A serine near the start of a helix in the target, a YCII-related domain-containing protein from Pseudomonadota, lay where the heavy-chain loops of an antibody Fv converged. The structures and binding outcomes described here were computed predictions, not experimental observations.

Target sequence: MDINDNARGLLAKMLQKALYVALRTPNDLSRFGELLEAHLQWAIAAEQRGELFASGPFVEEGGAPGALGGMSIVRASSMEEAQQILARDPFIREGVYLPSIRKWLLMEGGVTVTLRFSDQSYLLR

Starting Fv: VH: QVQLVQSGAEVKKPGASVKVSCKASGYSLTKNGINWMRQAPGQGLEWMGWILGYFRAAKYADKFQGRVTFTLDTSISTAYMELSRLRSDDTAVYYCARTGGGVSIFAYWGQGTLVTVSS VL: DVVMTQSPLSLPVTLGQPASISCRSSQSVLSQVGINFLHWYLQKPGQSPQLLIYKASNRASGVPDRFSGSGSGTDFTLKISRVEAEDVGVYYCMQNFQQPSTFGQGTKLEIK

The predicted pose of the binder on its target:
């Protein structure tokens, strides 16, 4: 069996979900404190509309979250739709961060959820 | 109503330092950064940098790195710019400015502070 | 650094006539989401600069509609449809797409 045929076989079984990854690079951080609440409201609303797959700030040891930027992964049917979703983020709209957006194919990985009845809690691993 | 009121004009000798104050009213300095600009006589505007208390951070234009320090005193709503080792070409009007309500960059400017450096 | 170049540097205009000021950046100031981080200021004689136009084409609060901005990427224009006496001063374009924020050299508008 050809090694290329084995690799093709493994790839064909994988998820292959298309998403859009935006890296947020610091720019005018002088407006961070002004716009933080509005950014969080945007993120929660985008999550509730199903537009936000995952999002968060980068954190360096001993540093404040977001000083080095962050990442948002959005569900969109096109780059144009992803750009429209991200353009409404107050941090991107006002230039606190500049976005770099790429289409990303989610292939492998996993999430484990533990539900606990005694306190109606969950654990995400 | 947002106002930025700066300290008065100063005359300094070469090699000295100057500290310009910028008192803000009508908003919190912990929520907004302060930008500093200057304008030499008969010349255009030059960005010097910004300070933001949230990150305990300041950014300085390379030209001023090592000579300028920005500080905040939020208890009296005042930002400071200190420029050291003054030269005659540091003679300028110094401005503080901040962004307005989420849509405007440098929408609010102080009245300016003339610093004259002469021997 | 992004260099902002204005043209003309001196602009004598007859009252009531139109005026046009060009601003070119050495690099694009257009973000990947379609926002131009280019702004226009007016500094009237003896005053601090005041914001006229933000993000290339949006008038700041209180700015008359005879002022308009246009352009994208590297080439931008400020237009005044009918110049009035109160429009005298120095006009600056400024970018905040990449730090350091930088200003154009200024365009001095005067009434002939």

Numbering ran sequentially along each chain. Antibody residues are marked heavy or light, and unmarked residues belong to the target. Each variant was built on and compared with the parent sequence, the best design up to that point.

The first variant combined heavy L52W with light K55Q. The leucine, in CDR-H2, had rested on S30, while the CDR-L2 lysine had formed a salt bridge with E94 and a hydrogen bond to the R93 backbone. The variant ranked far worse. It could not be placed reliably, perhaps because of crowding or the loss of the charge pair.

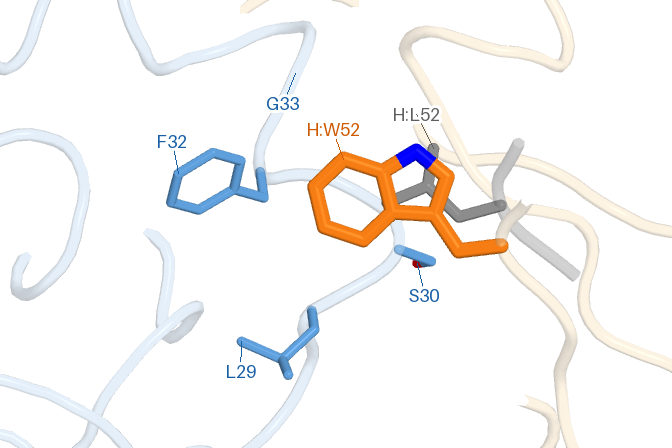
Heavy L52W beside L29, S30 and F32, with the old side chain gray, the new one orange and target residues blue. The close-ups each come from a single predicted structure, whose polar contacts are dashed; the text goes by what most predictions agree on, which may be fewer bonds.

Heavy G100N/light V33F replaced a CDR-H3 glycine that grazed R31 and E34 and a CDR-L1 valine nestled among Q83, A87, I92 and P99. The modelled interface deteriorated sharply, leaving no dependable pose. A phenyl ring may have overfilled the valine's largely nonpolar niche, although this pair did not separate the edits.

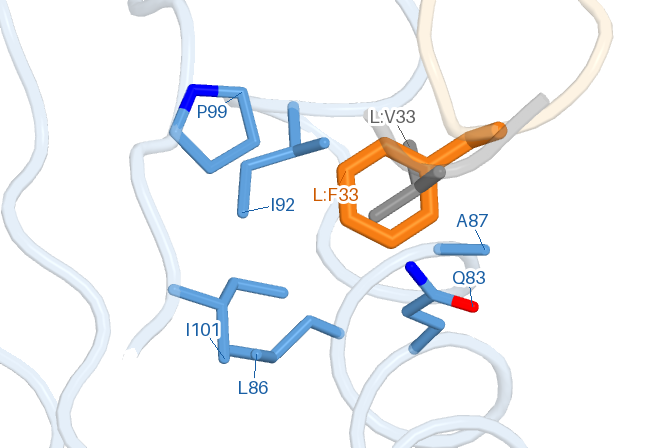
Light V33F among Q83, A87, I92 and P99.

In heavy L52K/light Q99Y, the leucine on S30 changed along with a CDR-L3 glutamine at the edge of N27 and D28. This ranked far below the parent sequence. No trustworthy contacts emerged, but burying a lysine charge was one possible cost.

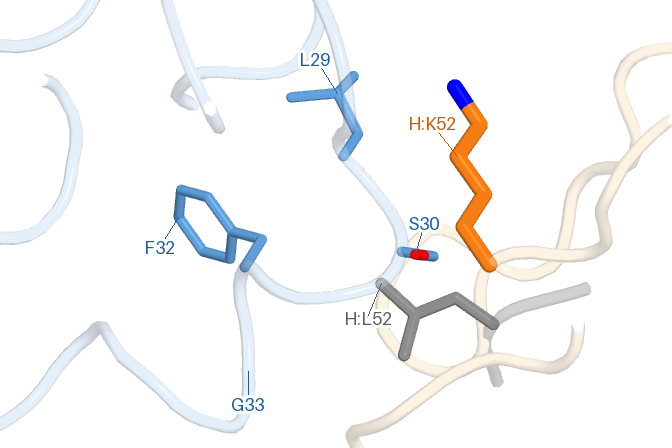
Heavy L52K near L29, S30 and F32.

Heavy K31N/F55M altered a CDR-H1 lysine, bonded backbone to backbone with E34, and a CDR-H2 phenylalanine lying against L29, F32, A64, G66 and A67. A large deterioration followed. The pose was uncertain, and flexible methionine may have been a poor substitute for the rigid ring.

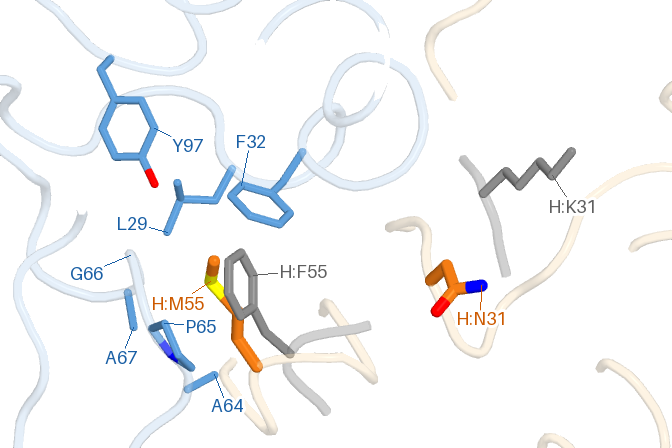
Heavy K31N/F55M with L29, F32, A64 and A67.

Heavy K31Y/W50L changed the same lysine and the CDR-H2 tryptophan that covered L29 and S30. The variant ranked worse and had no reliable placement. Leucine plausibly offered too little surface in place of the indole, though the tyrosine could also have contributed.

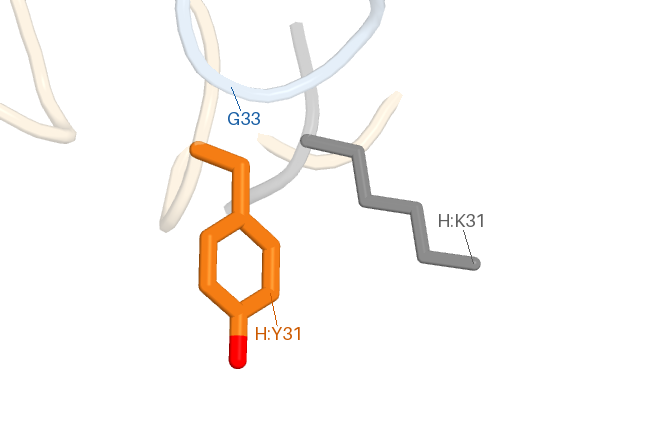
Heavy K31Y beside target G33.

Heavy G33V/G100E gave side chains to two glycines, the first bonded through its backbone to that of S30, the second skimming R31 and E34. The modelled interface deteriorated greatly, and its geometry was unresolved. Branched valine might have obstructed the close approach to S30, or glutamate might have disturbed CDR-H3.

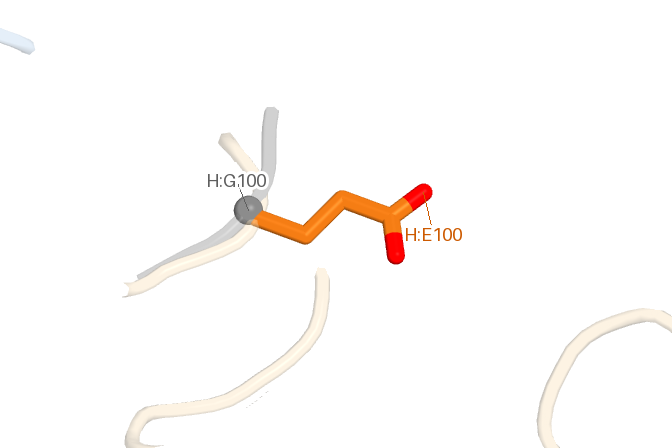
Heavy G100E, with no target residue near enough to draw.

Light I35F/F37R replaced the CDR-L1 isoleucine against R93 and the phenylalanine over E94 and G95. It ranked much worse, without a credible pose. Added bulk and a positive charge near R93 were both possible causes.

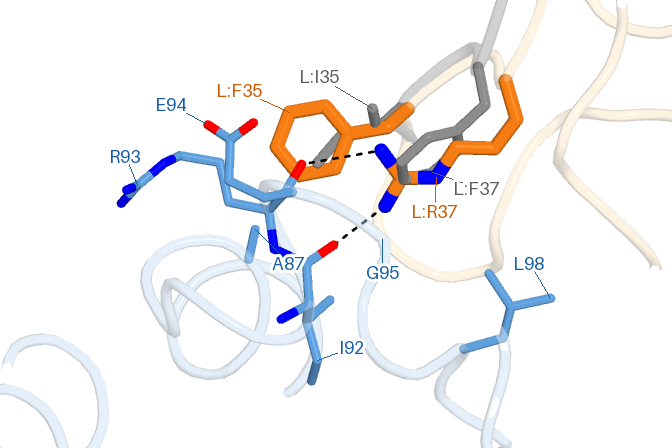
Light I35F/F37R near R93, E94 and G95.

Heavy G100N/light Q99N involved only marginal contacts, the glycine's with R31 and E34 and the glutamine's with N27 and D28. The ranking was essentially unchanged, and the parent sequence was kept. Heavy N100 stayed peripheral, while light N99 hydrogen-bonded to the N27 backbone. This tolerance suggested that light V33F had caused the earlier decline of heavy G100N/light V33F.

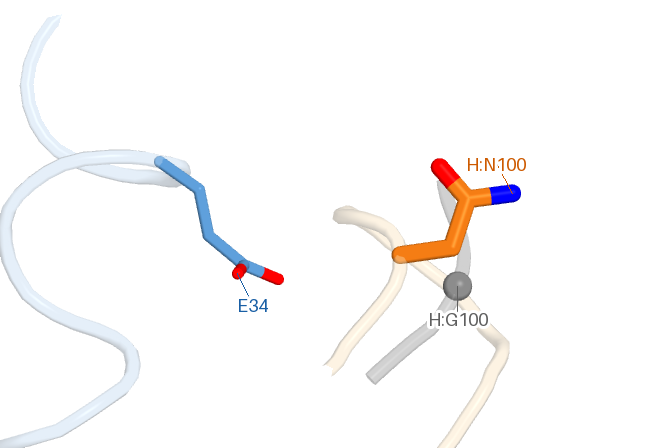
Heavy G100N beside E34.

Heavy N35Q/T99D edited an asparagine that brushed S30 and a CDR-H3 threonine that leaned on R31 and hydrogen-bonded to E34. The result ranked far worse. No firm pose was obtained, but repulsion between the new aspartate and E34 was a reasonable suspicion.

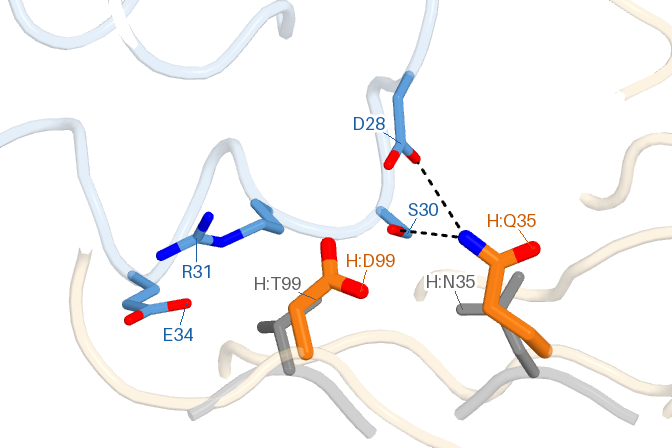
Heavy N35Q/T99D with S30, R31 and E34.

Heavy T99S/light Q32E trimmed that threonine and put a charge on a CDR-L1 position whose glutamine had touched I101 and hydrogen-bonded to its backbone. The modelled interface improved, and both edits entered the parent sequence. Heavy S99 lay against R31 and hydrogen-bonded to it, while light E32 kept the bonds to Q83 and I101 and met S100. The E34 backbone bonded to heavy N32 instead of heavy K31. Either edit may have refined the polar fit, since both largely preserved side-chain shape.

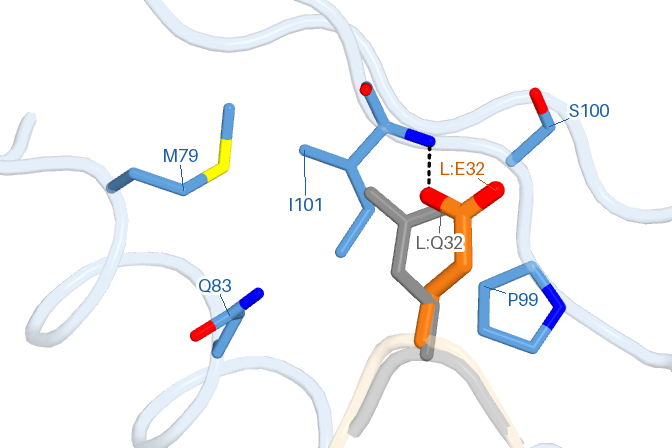
Light Q32E near Q83, S100 and I101.

Heavy N32Y/F55I replaced that CDR-H1 asparagine on E34 and the phenylalanine, which now touched L29, F32, A64 and A67. This variant ranked better and became the parent sequence. Heavy Y32 rested on E34 without the hydrogen bond, and heavy I55 met L29, F32 and P65. Heavy Y54 gained contact with target G33 and L36, while heavy S99 moved its bond from R31 to S30. The compact isoleucine may have let CDR-H2 settle along the helix, but its effect was not separated from the tyrosine's.

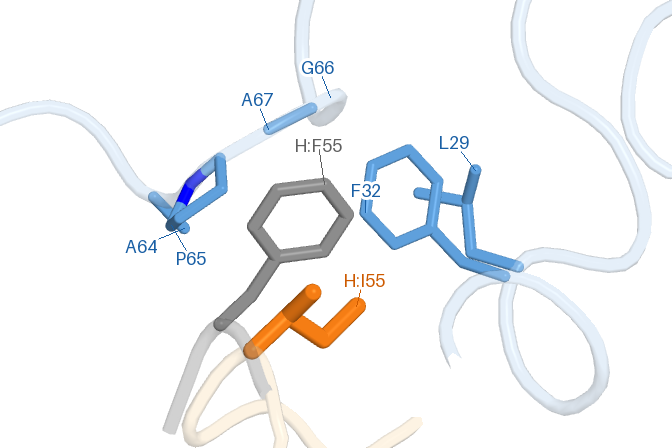
Heavy F55I against L29, F32 and P65.

Heavy I55M/light F37H exchanged the new isoleucine and the phenylalanine spanning R93, E94 and G95. The modelled interface deteriorated. Methionine kept L29 and F32 and traded P65 for A64, G66 and A67, whereas histidine made only glancing contact with I92 through G95. Looser light-chain packing or methionine's flexibility could have been responsible.

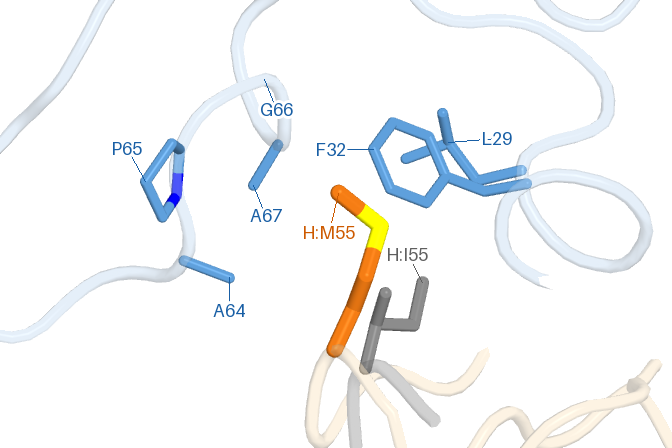
Heavy I55M near L29, F32 and the A64–A67 loop.

Heavy K31Y/light Q99S removed a lysine that now touched target G33 and shared a backbone bond with E34, and a glutamine now hydrogen-bonded to D28. It ranked below the parent sequence. Tyrosine retained only the backbone bond, and serine scarcely reached N27, probably being too short for D28.

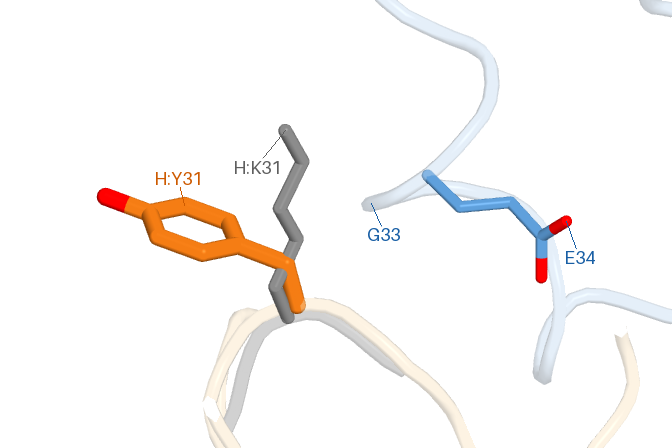
Heavy K31Y beside target G33 and E34.

Heavy L52I/light Q99S paired the same glutamine edit with a change of branching in the leucine on S30. The ranking was again worse. Isoleucine contacted both L29 and S30, but the D28 bond was absent. That shared loss pointed toward light Q99S, although both variants also lost the heavy I55 contact with P65 and the heavy S99 bond to S30.

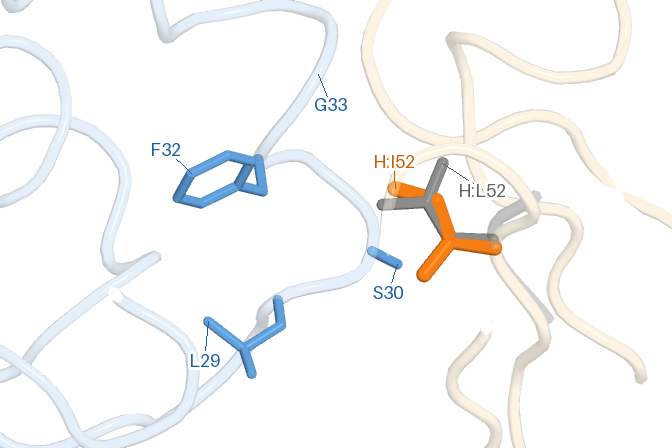
Heavy L52I near L29 and S30.

Heavy I55W/light V33Y placed aromatic rings where isoleucine had met L29, F32 and P65 and valine had met Q83, L86, A87, I92 and P99. The modelled interface deteriorated severely, with no convincing placement. As with light V33F, crowding seemed likely, and here it could have arisen at either site.

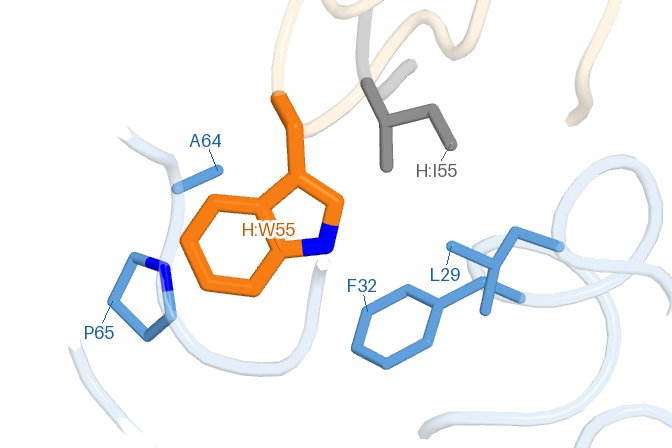
Heavy I55W with L29, F32, A64 and P65.

Heavy G33N/S99N changed two residues hydrogen-bonded to S30, the glycine through its backbone. This variant ranked far worse and yielded no reliable geometry. The space around S30 may have been too tight for the larger amides.

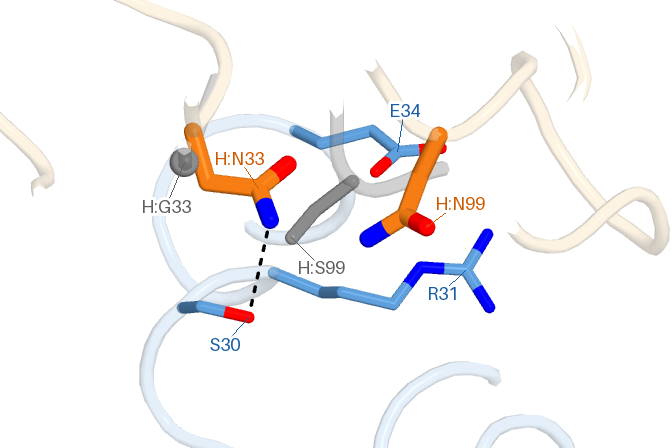
Heavy G33N/S99N around S30, R31 and E34.

Heavy S99T/I105G restored threonine in place of the serine on S30 and removed a CDR-H3 side chain that lightly touched R31. The variant ranked worse. Threonine bonded to R31 and E34, and heavy G105 made no persistent contact. Backbone bonds from heavy G101 and heavy G102 gave way to bonds from heavy V103 to R31 and heavy S104 to E94, suggesting a less favorable loop arrangement.

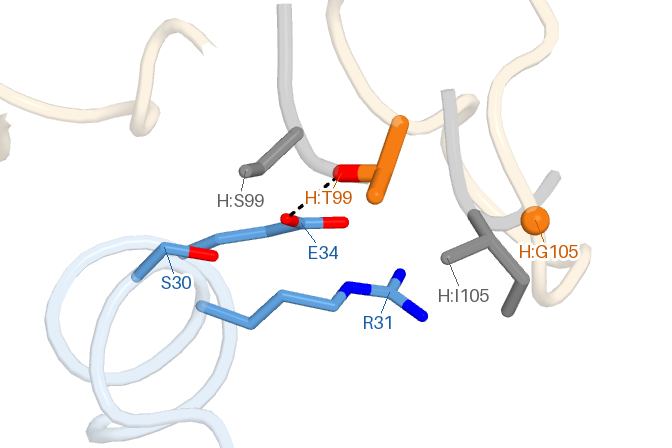
Heavy S99T/I105G with S30, R31 and E34.

The best design overall carried heavy N32Y/F55I/T99S and light Q32E. It ranked far better than the starting Fv, and its interface was predicted with moderate confidence.

Final Fv: VH: QVQLVQSGAEVKKPGASVKVSCKASGYSLTKYGINWMRQAPGQGLEWMGWILGYIRAAKYADKFQGRVTFTLDTSISTAYMELSRLRSDDTAVYYCARSGGGVSIFAYWGQGTLVTVSS VL: DVVMTQSPLSLPVTLGQPASISCRSSQSVLSEVGINFLHWYLQKPGQSPQLLIYKASNRASGVPDRFSGSGSGTDFTLKISRVEAEDVGVYYCMQNFQQPSTFGQGTKLEIK

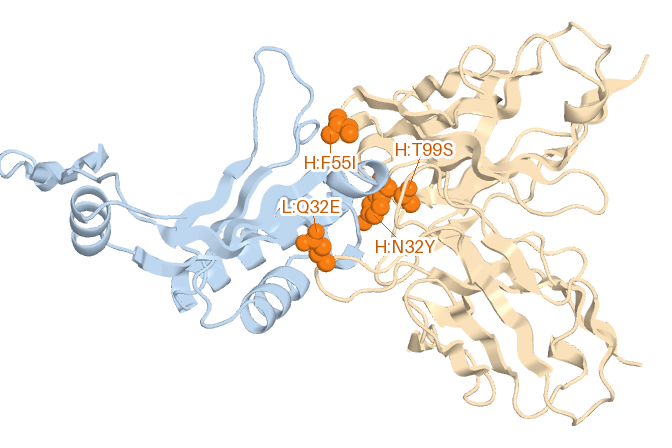
The final complex, with the target pale blue, the antibody pale orange and side chains that differ from the start as orange spheres.

Along the L29–L36 helix, the predictions favored small residues facing S30, namely glycine at heavy 33 and serine at heavy 99, with the CDR-H3 backbone bonding to R31 and E34. Around these, they favored aromatic packing from heavy Y32, heavy W50 and heavy Y54, and aliphatic packing from heavy L52 and heavy I55. Across the rest of the site, the preferred design placed compact light V33 among A87, I92 and P99, light E32 at the I101 backbone, nonpolar light I35 and light F37 over R93–G95, cationic light K55 by E94, and the long amide of light Q99 at D28. Because all edits came in pairs, these individual preferences remained inferences. With that limit, the predictions argued against aromatic rings at light 33, side chains at heavy 33, bulk or charge at heavy 52, methionine or tryptophan at heavy 55, aspartate or asparagine at heavy 99, and serine at light 99.